Substitutions in a nanobody against a DUF1902 domain-containing protein

The target was a bacterial DUF1902 domain-containing protein: MNEVLFIRAEWDDEANVWVATSDDVPGLATEADSMEELSAKLRIMVPELLDANGYPDGVDVPYELLARKFFVAQRNAA

The starting nanobody, numbered sequentially rather than by an antibody scheme, was: EVQLQASGGGLVQAGGSLRLSCAASRSIVSFDQMGWYRQAPGKQRELVASINSRGIKQYPDSVKGRFAISRDNAENTVYLQMNSLKPEDTAVYYCNTFIEGRTMFWGQGTQVTVSS

Predicted structure:
Amino acid sequence: MNEVLFIRAEWDDEANVWVATSDDVPGLATEADSMEELSAKLRIMVPELLDANGYPDGVDVPYELLARKFFVAQRNAA
Amino acid sequence: EVQLQASGGGLVQAGGSLRLSCAASRSIVSFDQMGWYRQAPGKQRELVASINSRGIKQYPDSVKGRFAISRDNAENTVYLQMNSLKPEDTAVYYCNTFIEGRTMFWGQGTQVTVSS
Repeated sequence: MNEVLFIRAEWDDEANVWVATSDDVPGLATEADSMEELSAKLRIMVPELLDANGYPDGVDVPYELLARKFFVAQRNAA
Repeated sequence: EVQLQASGGGLVQAGGSLRLSCAASRSIVSFDQMGWYRQAPGKQRELVASINSRGIKQYPDSVKGRFAISRDNAENTVYLQMNSLKPEDTAVYYCNTFIEGRTMFWGQGTQVTVSS
């Protein structure tokens, strides 16, 4: 297990939600309308998924949520 | 509360196929995630496939391209199609579900044995 688990949050422009996945937390795939809501779901889901994958219990496991959203600045051509 | 019934295990020769079923005691439409895990003797339990409420699927590299998870909301059942089976796939397979705000619920295991 990595010392710190990394979770990626990517904005889905078609569904208008943040989608969280992770290579460090097998089975994690969830979404929420806001980062605050997503963080709240992860506080429940991450420990449950680690238990499902047989990770040692009784030890706090730090994780980092990294968010990415793509933007395009439109500009007029001269 | 939910009860999960895993079935479809058995003995199969290497290169063969098998389909596992996980039937739920209630509608699965609102389940956040459903998954298949396996555990061979002396090994750590590991994810084999998962599907969430949006249809996002995940597989470890060891089974990617060979296993396919699907859900049938009308039958309240999740399936695991296992193709190109190898002896290393031999394990007890378990299904589970994550319902919003609650701990995971696990079904009983079904044995899969792949002979060489």

Every structure and binding outcome here was computed, and none was measured.

The first variant changed D to V at position 32 in CDR1, and N to L at 96 and F to E at 98 in CDR3. It was predicted to associate far less readily than the reference, meaning the best design so far, here the starting nanobody. In the reference, D32 formed a salt bridge with target K41, N96 only grazed target A52, and F98 lay against I44, M45 and E48 of a target helix. The variant could not be docked reliably, and no single substitution could be blamed.

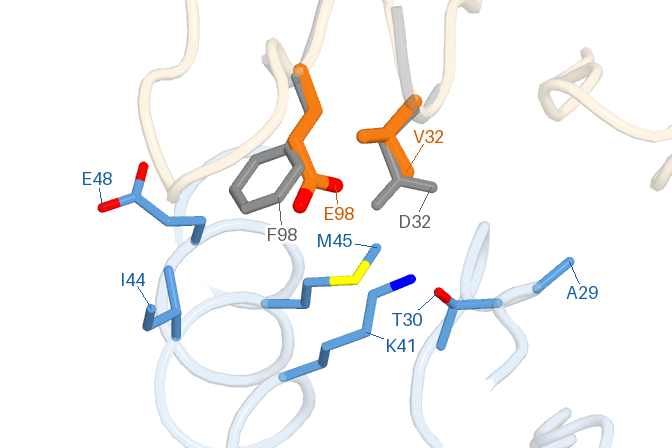
F to E at 98 and D to V at 32, overlaid on the reference pose near target K41, I44, M45 and E48, with old side chains gray, new ones orange and target residues blue. The close-ups each come from a single predicted structure, whose polar contacts are dashed; the discussion ignores those that don't recur across predictions.

Next came F to D at position 98 alone. Our calculations indicated that it strongly disfavored complex formation, leaving no dependable pose. Aspartate probably could not replace the ring's nonpolar cover over target I44 and M45, and it would bring a negative charge close to target E48.

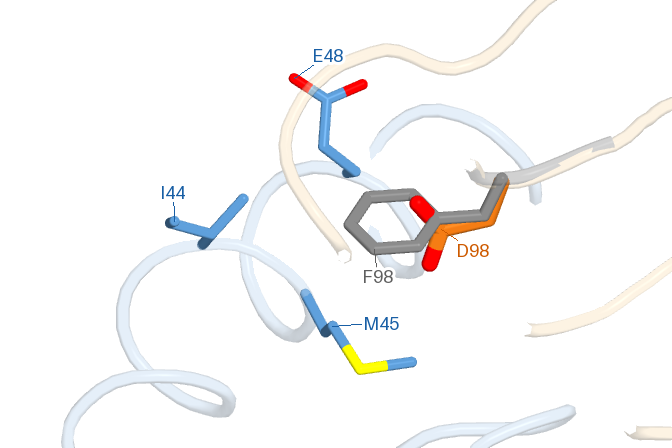
F to D at 98, overlaid on the reference pose beside target I44, M45 and E48.

In CDR1, Q was changed to L at position 33. Compared with the reference, this binder showed a predicted gain in affinity. The glutamine had hydrogen-bonded to the backbone of target G27 and touched M45, whereas leucine packed against target A29, M45 and L49. Binder S50 now bonded to the G27 backbone, although binder N52 lost its bond to the backbone of A29. The likely lesson was that a hydrophobic side chain can be worth more than a hydrogen bond on a nonpolar patch, especially when a neighbor takes over the bond. This variant became the reference.

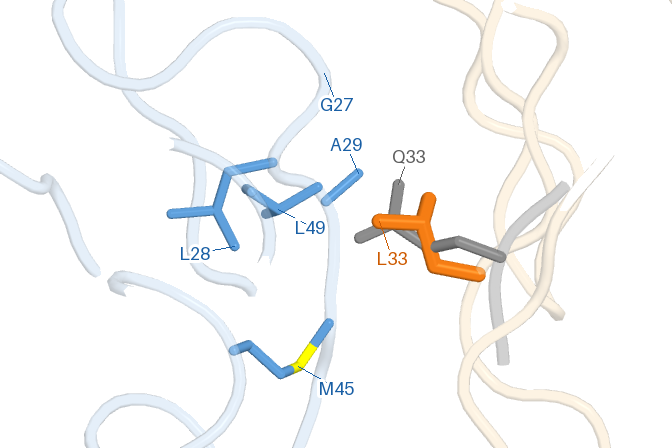
Q to L at 33, with target G27, A29, M45 and L49.

Another variant combined D to V at position 32 with R to M at 102 and T to M at 103, both in CDR3. It was predicted to associate much less readily than the reference and had no trustworthy pose. D32 had been hydrogen-bonded to target T30 as well as paired with K41, and valine could do neither. However, T103 had rested on target E48 and R102 had brushed I44, so the CDR3 changes may also have contributed.

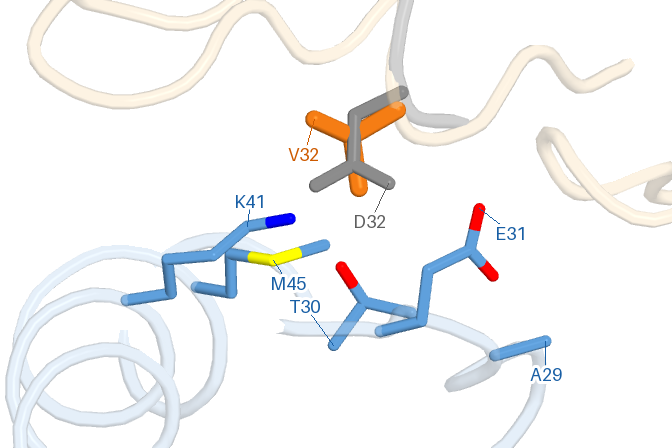
D to V at 32, overlaid on the reference pose near target T30, E31 and K41.

D to Y at position 32 was then joined by S to N at 50 in CDR2 and T to G at 103. Our calculations indicated that the set heavily disfavored complex formation, and the binder's placement became uncertain. Tyrosine removed the charge facing target K41, asparagine enlarged a residue fitted against target G27, and glycine removed the side chain touching target E48. Any of these could have mattered.

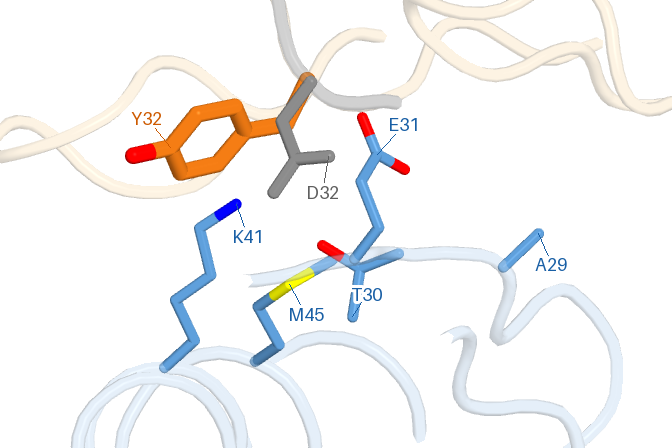
D to Y at 32, with target T30, E31, K41 and M45.

With L to I at position 33, the binder showed essentially no change in predicted affinity. Isoleucine kept the contacts with target A29 and M45 and exchanged L49 for L28. Binder S50 lost its hydrogen bond to target G27, while binder N52 regained its bond to A29. The patch seemed to accept either aliphatic shape, and leucine was retained.

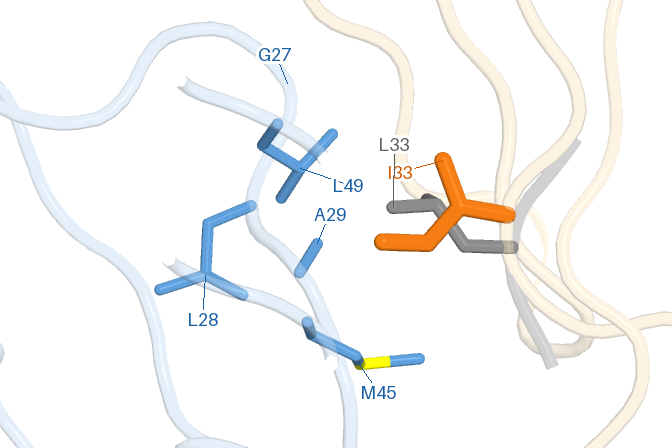
L to I at 33, with target L28, A29, M45 and L49.

The variant with R to K at position 54 in CDR2 was predicted to associate about as readily as the reference. Lysine, like arginine, formed a salt bridge with target D12 and lay along target E31. One long, positive side chain apparently stood in for the other, and the reference kept its arginine.

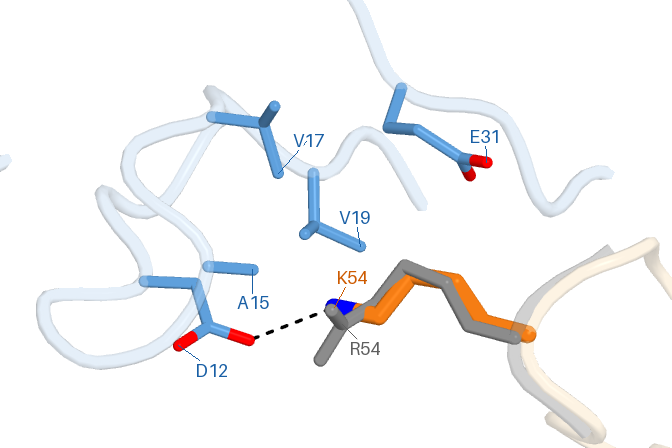
R to K at 54, with target D12 and E31.

The next variant carried Q to K at position 58 in CDR2, F to I at 98 and T to G at 103. Our calculations indicated that complex formation was greatly disfavored, with no reliable arrangement of the two proteins. Q58 had touched target G27 and hydrogen-bonded to the L28 backbone, F98 had covered target M45, E48 and L49, and T103 had also met E48. Shrinking both CDR3 residues may have uncovered the helix, but the new charge at 58 could not be ruled out.

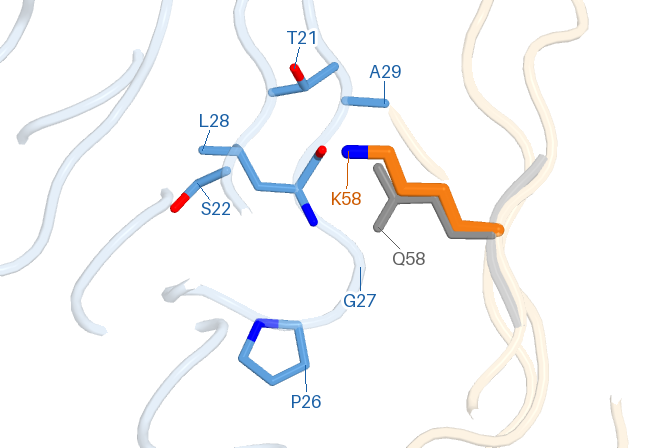
Q to K at 58, overlaid on the reference pose near target G27, L28 and A29.

Changing N to L at position 52 in CDR2 brought a predicted loss of affinity relative to the reference. Asparagine had packed against target A29 and hydrogen-bonded to target E31. Leucine touched A29 and T30 but could not make that bond. Binder R54 gained a salt bridge with E31, yet framework residues Q44, R45 and L47 lost hydrogen bonds to target A52 and N53. This suggested that the bulkier, nonpolar residue had shifted the binder's seating.

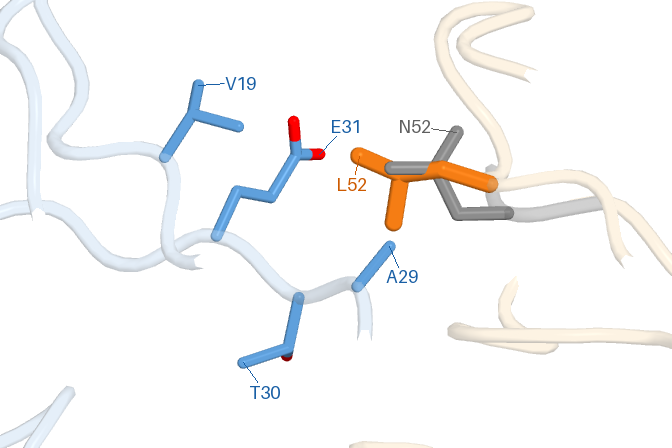
N to L at 52, with target A29, T30 and E31.

The variant with N to S at position 52 was predicted to associate more readily than the reference. Serine preserved both the packing on target A29 and the hydrogen bond to E31, so the contacts alone did not explain the gain. Taken with the leucine result, it suggested that the site suited a small polar residue. S52 was carried forward with L33 as the new reference.

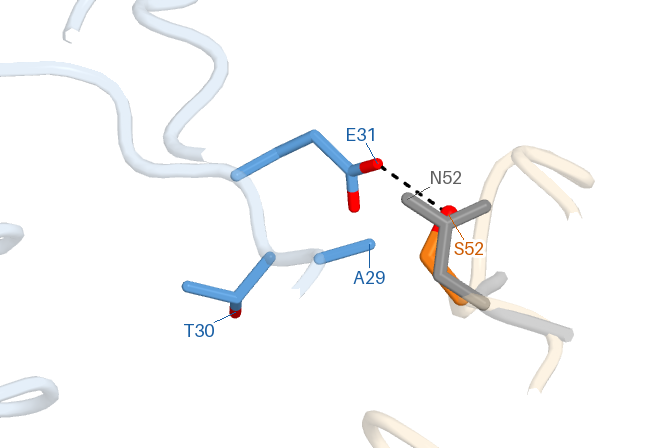
N to S at 52, with target A29, T30 and E31.

Next door, S was changed to R at position 53. Our calculations indicated that this was roughly neutral toward complex formation. The serine's hydrogen bond to target E31 disappeared, and arginine sat near the like charge of target K41. Both changes looked unfavorable, so the contacts did not account for the tolerance. The reference was unchanged.

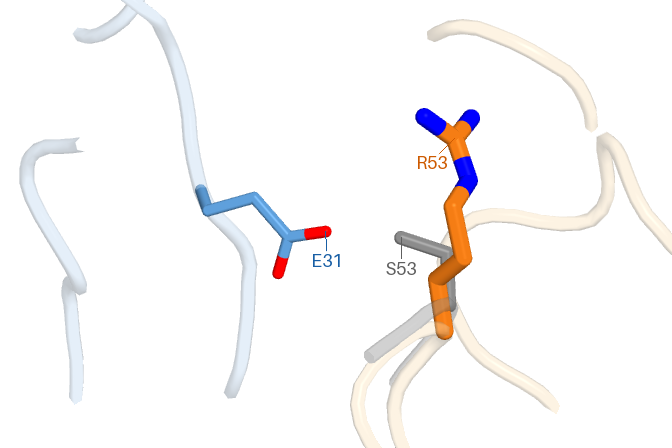
S to R at 53, with target E31.

The binder carrying M to H at position 104 in CDR3 showed lower predicted affinity than the reference. Methionine had stretched across target E48, L49 and A52, with its backbone hydrogen-bonded to E48. Histidine still touched and bonded to E48 but no longer reached L49 or A52. Losing that nonpolar packing probably caused the decline.

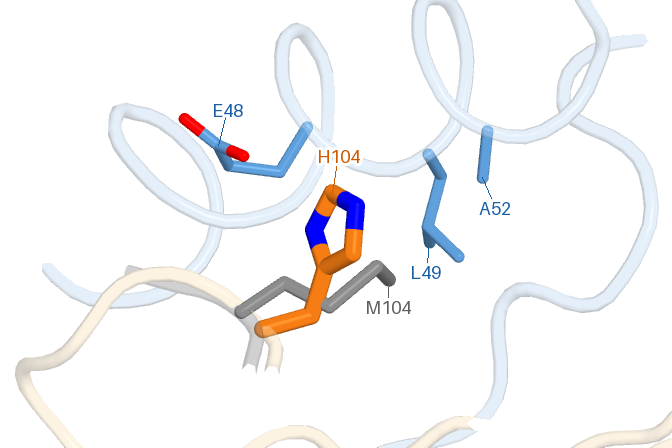
M to H at 104, with target E48, L49 and A52.

F to D at position 98 was tried again, now alongside L33 and S52. The variant was predicted to associate far less readily than the reference, and again no credible pose emerged. Phenylalanine had been covering target M45, E48 and L49, and the gains elsewhere apparently could not offset putting a short acid there.

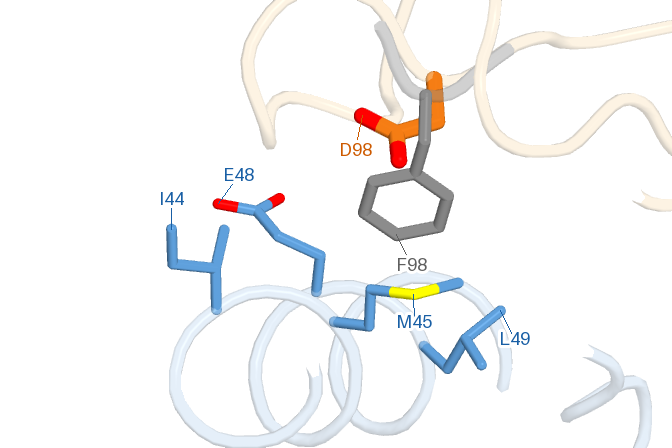
F to D at 98, with target I44, M45, E48 and L49.

Three CDR2 substitutions followed together: S to R at position 53, R to Y at 54 and Q to M at 58. Our calculations indicated that they favored complex formation. R54 had by then been touching only target E31, whereas tyrosine also reached target A15 and V17. M58 stayed against target G27 without the glutamine's hydrogen bond to L28, and R53 made only glancing contact with E31. Since R53 alone had been neutral, added nonpolar packing by Y54 or M58 was a plausible explanation, although neither was tested alone. All three entered the reference.

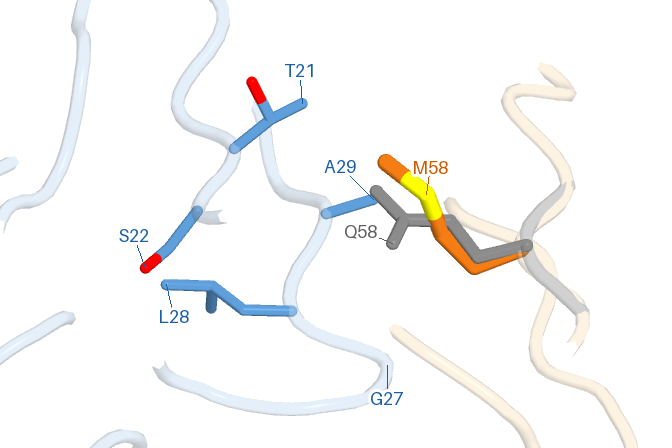
Q to M at 58, with target G27, L28 and A29.

A further variant combined D to K at position 32, L to H at 33 and F to I at 98. Compared with the reference, it showed a large predicted loss of affinity and could not be placed with confidence. Lysine would face target K41 with a like charge, histidine would bring polarity to target A29, M45 and L49, and isoleucine would offer the helix less surface than phenylalanine. Their shares of the loss could not be separated.

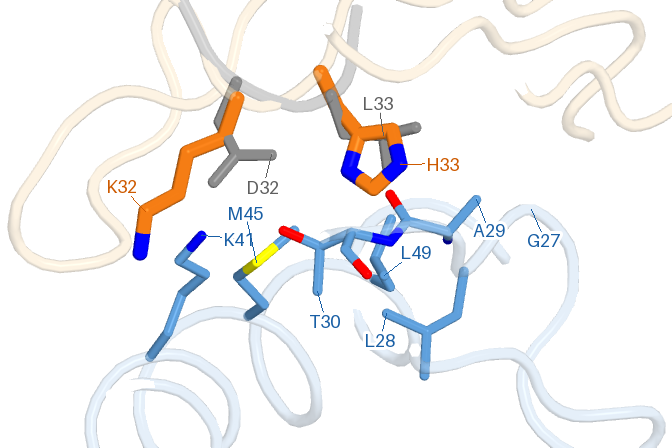
L to H at 33 and D to K at 32, overlaid on the reference pose near target A29, K41, M45 and L49.

The variant with S to F at position 52, M to I at 58 and G to F at 101 in CDR3 was predicted to associate much less readily than the reference. Its pose was unresolved. F52 would forfeit the hydrogen bond to target E31, I58 would put a branched side chain against target G27, and F101 would add a ring where glycine had skimmed target K41 and I44. Crowding was plausible at any of these sites.

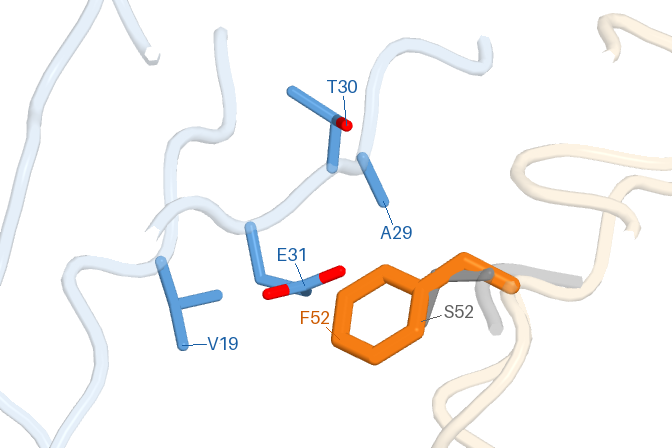
S to F at 52, with target V19, A29, T30 and E31.

D was then changed to P at position 32 alone. Our calculations indicated that this sharply disfavored complex formation, with no convincing pose. Proline could supply neither the salt bridge to target K41 nor the side-chain hydrogen bond to T30. Every replacement of D32 had accompanied a large predicted loss, consistent with a need for these interactions. However, only proline was tested alone, and it might also have distorted the loop.

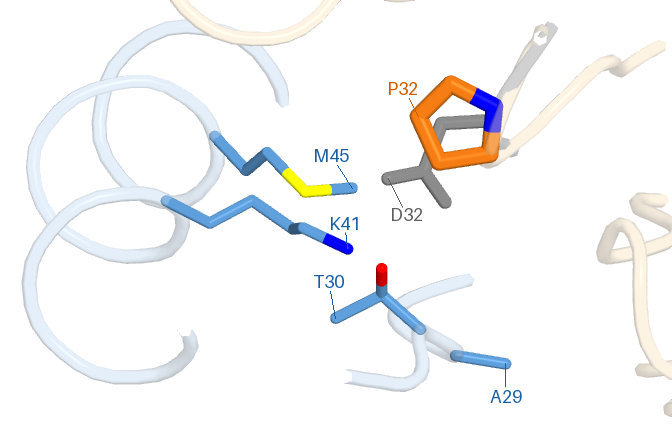
D to P at 32, overlaid on the reference pose near target T30, K41 and M45.

The best design overall carried L33, S52, R53, Y54 and M58. It had a confidently modelled interface and was predicted to bind far better than the starting nanobody.

Its sequence was: EVQLQASGGGLVQAGGSLRLSCAASRSIVSFDLMGWYRQAPGKQRELVASISRYGIKMYPDSVKGRFAISRDNAENTVYLQMNSLKPEDTAVYYCNTFIEGRTMFWGQGTQVTVSS

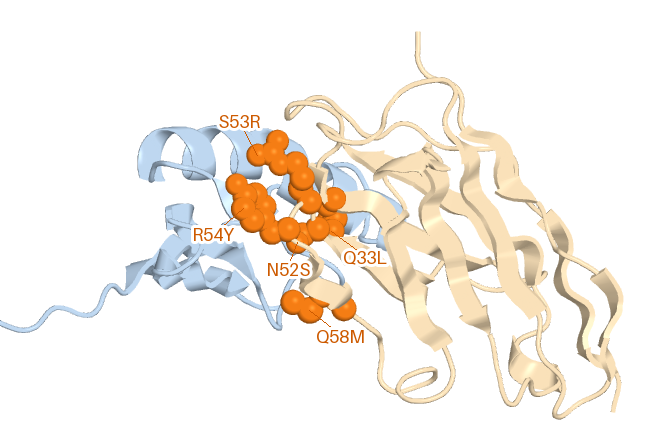
The final complex, with the target pale blue, the binder pale orange and side chains that differ from the start shown as orange spheres.

For this target, the predictions favored nonpolar cover over the helix bearing M45, L49 and A52. The binder supplied it with leucine or isoleucine at 33, phenylalanine at 98 and methionine at 104, while framework Y37 and W106, never varied, also lay against target A52. The preferred polar partners were aspartate at 32, facing target K41 and T30, and a small serine at 52, facing target E31. Tyrosine at 54, over target A15 and V17, and methionine at 58, against target G27, were favored as part of a set, and position 53 accepted serine or arginine. The changes to avoid, by these predictions, were an acid at 98, histidine at 104, a bulky nonpolar residue at 52 and, most likely, any loss of the aspartate at 32.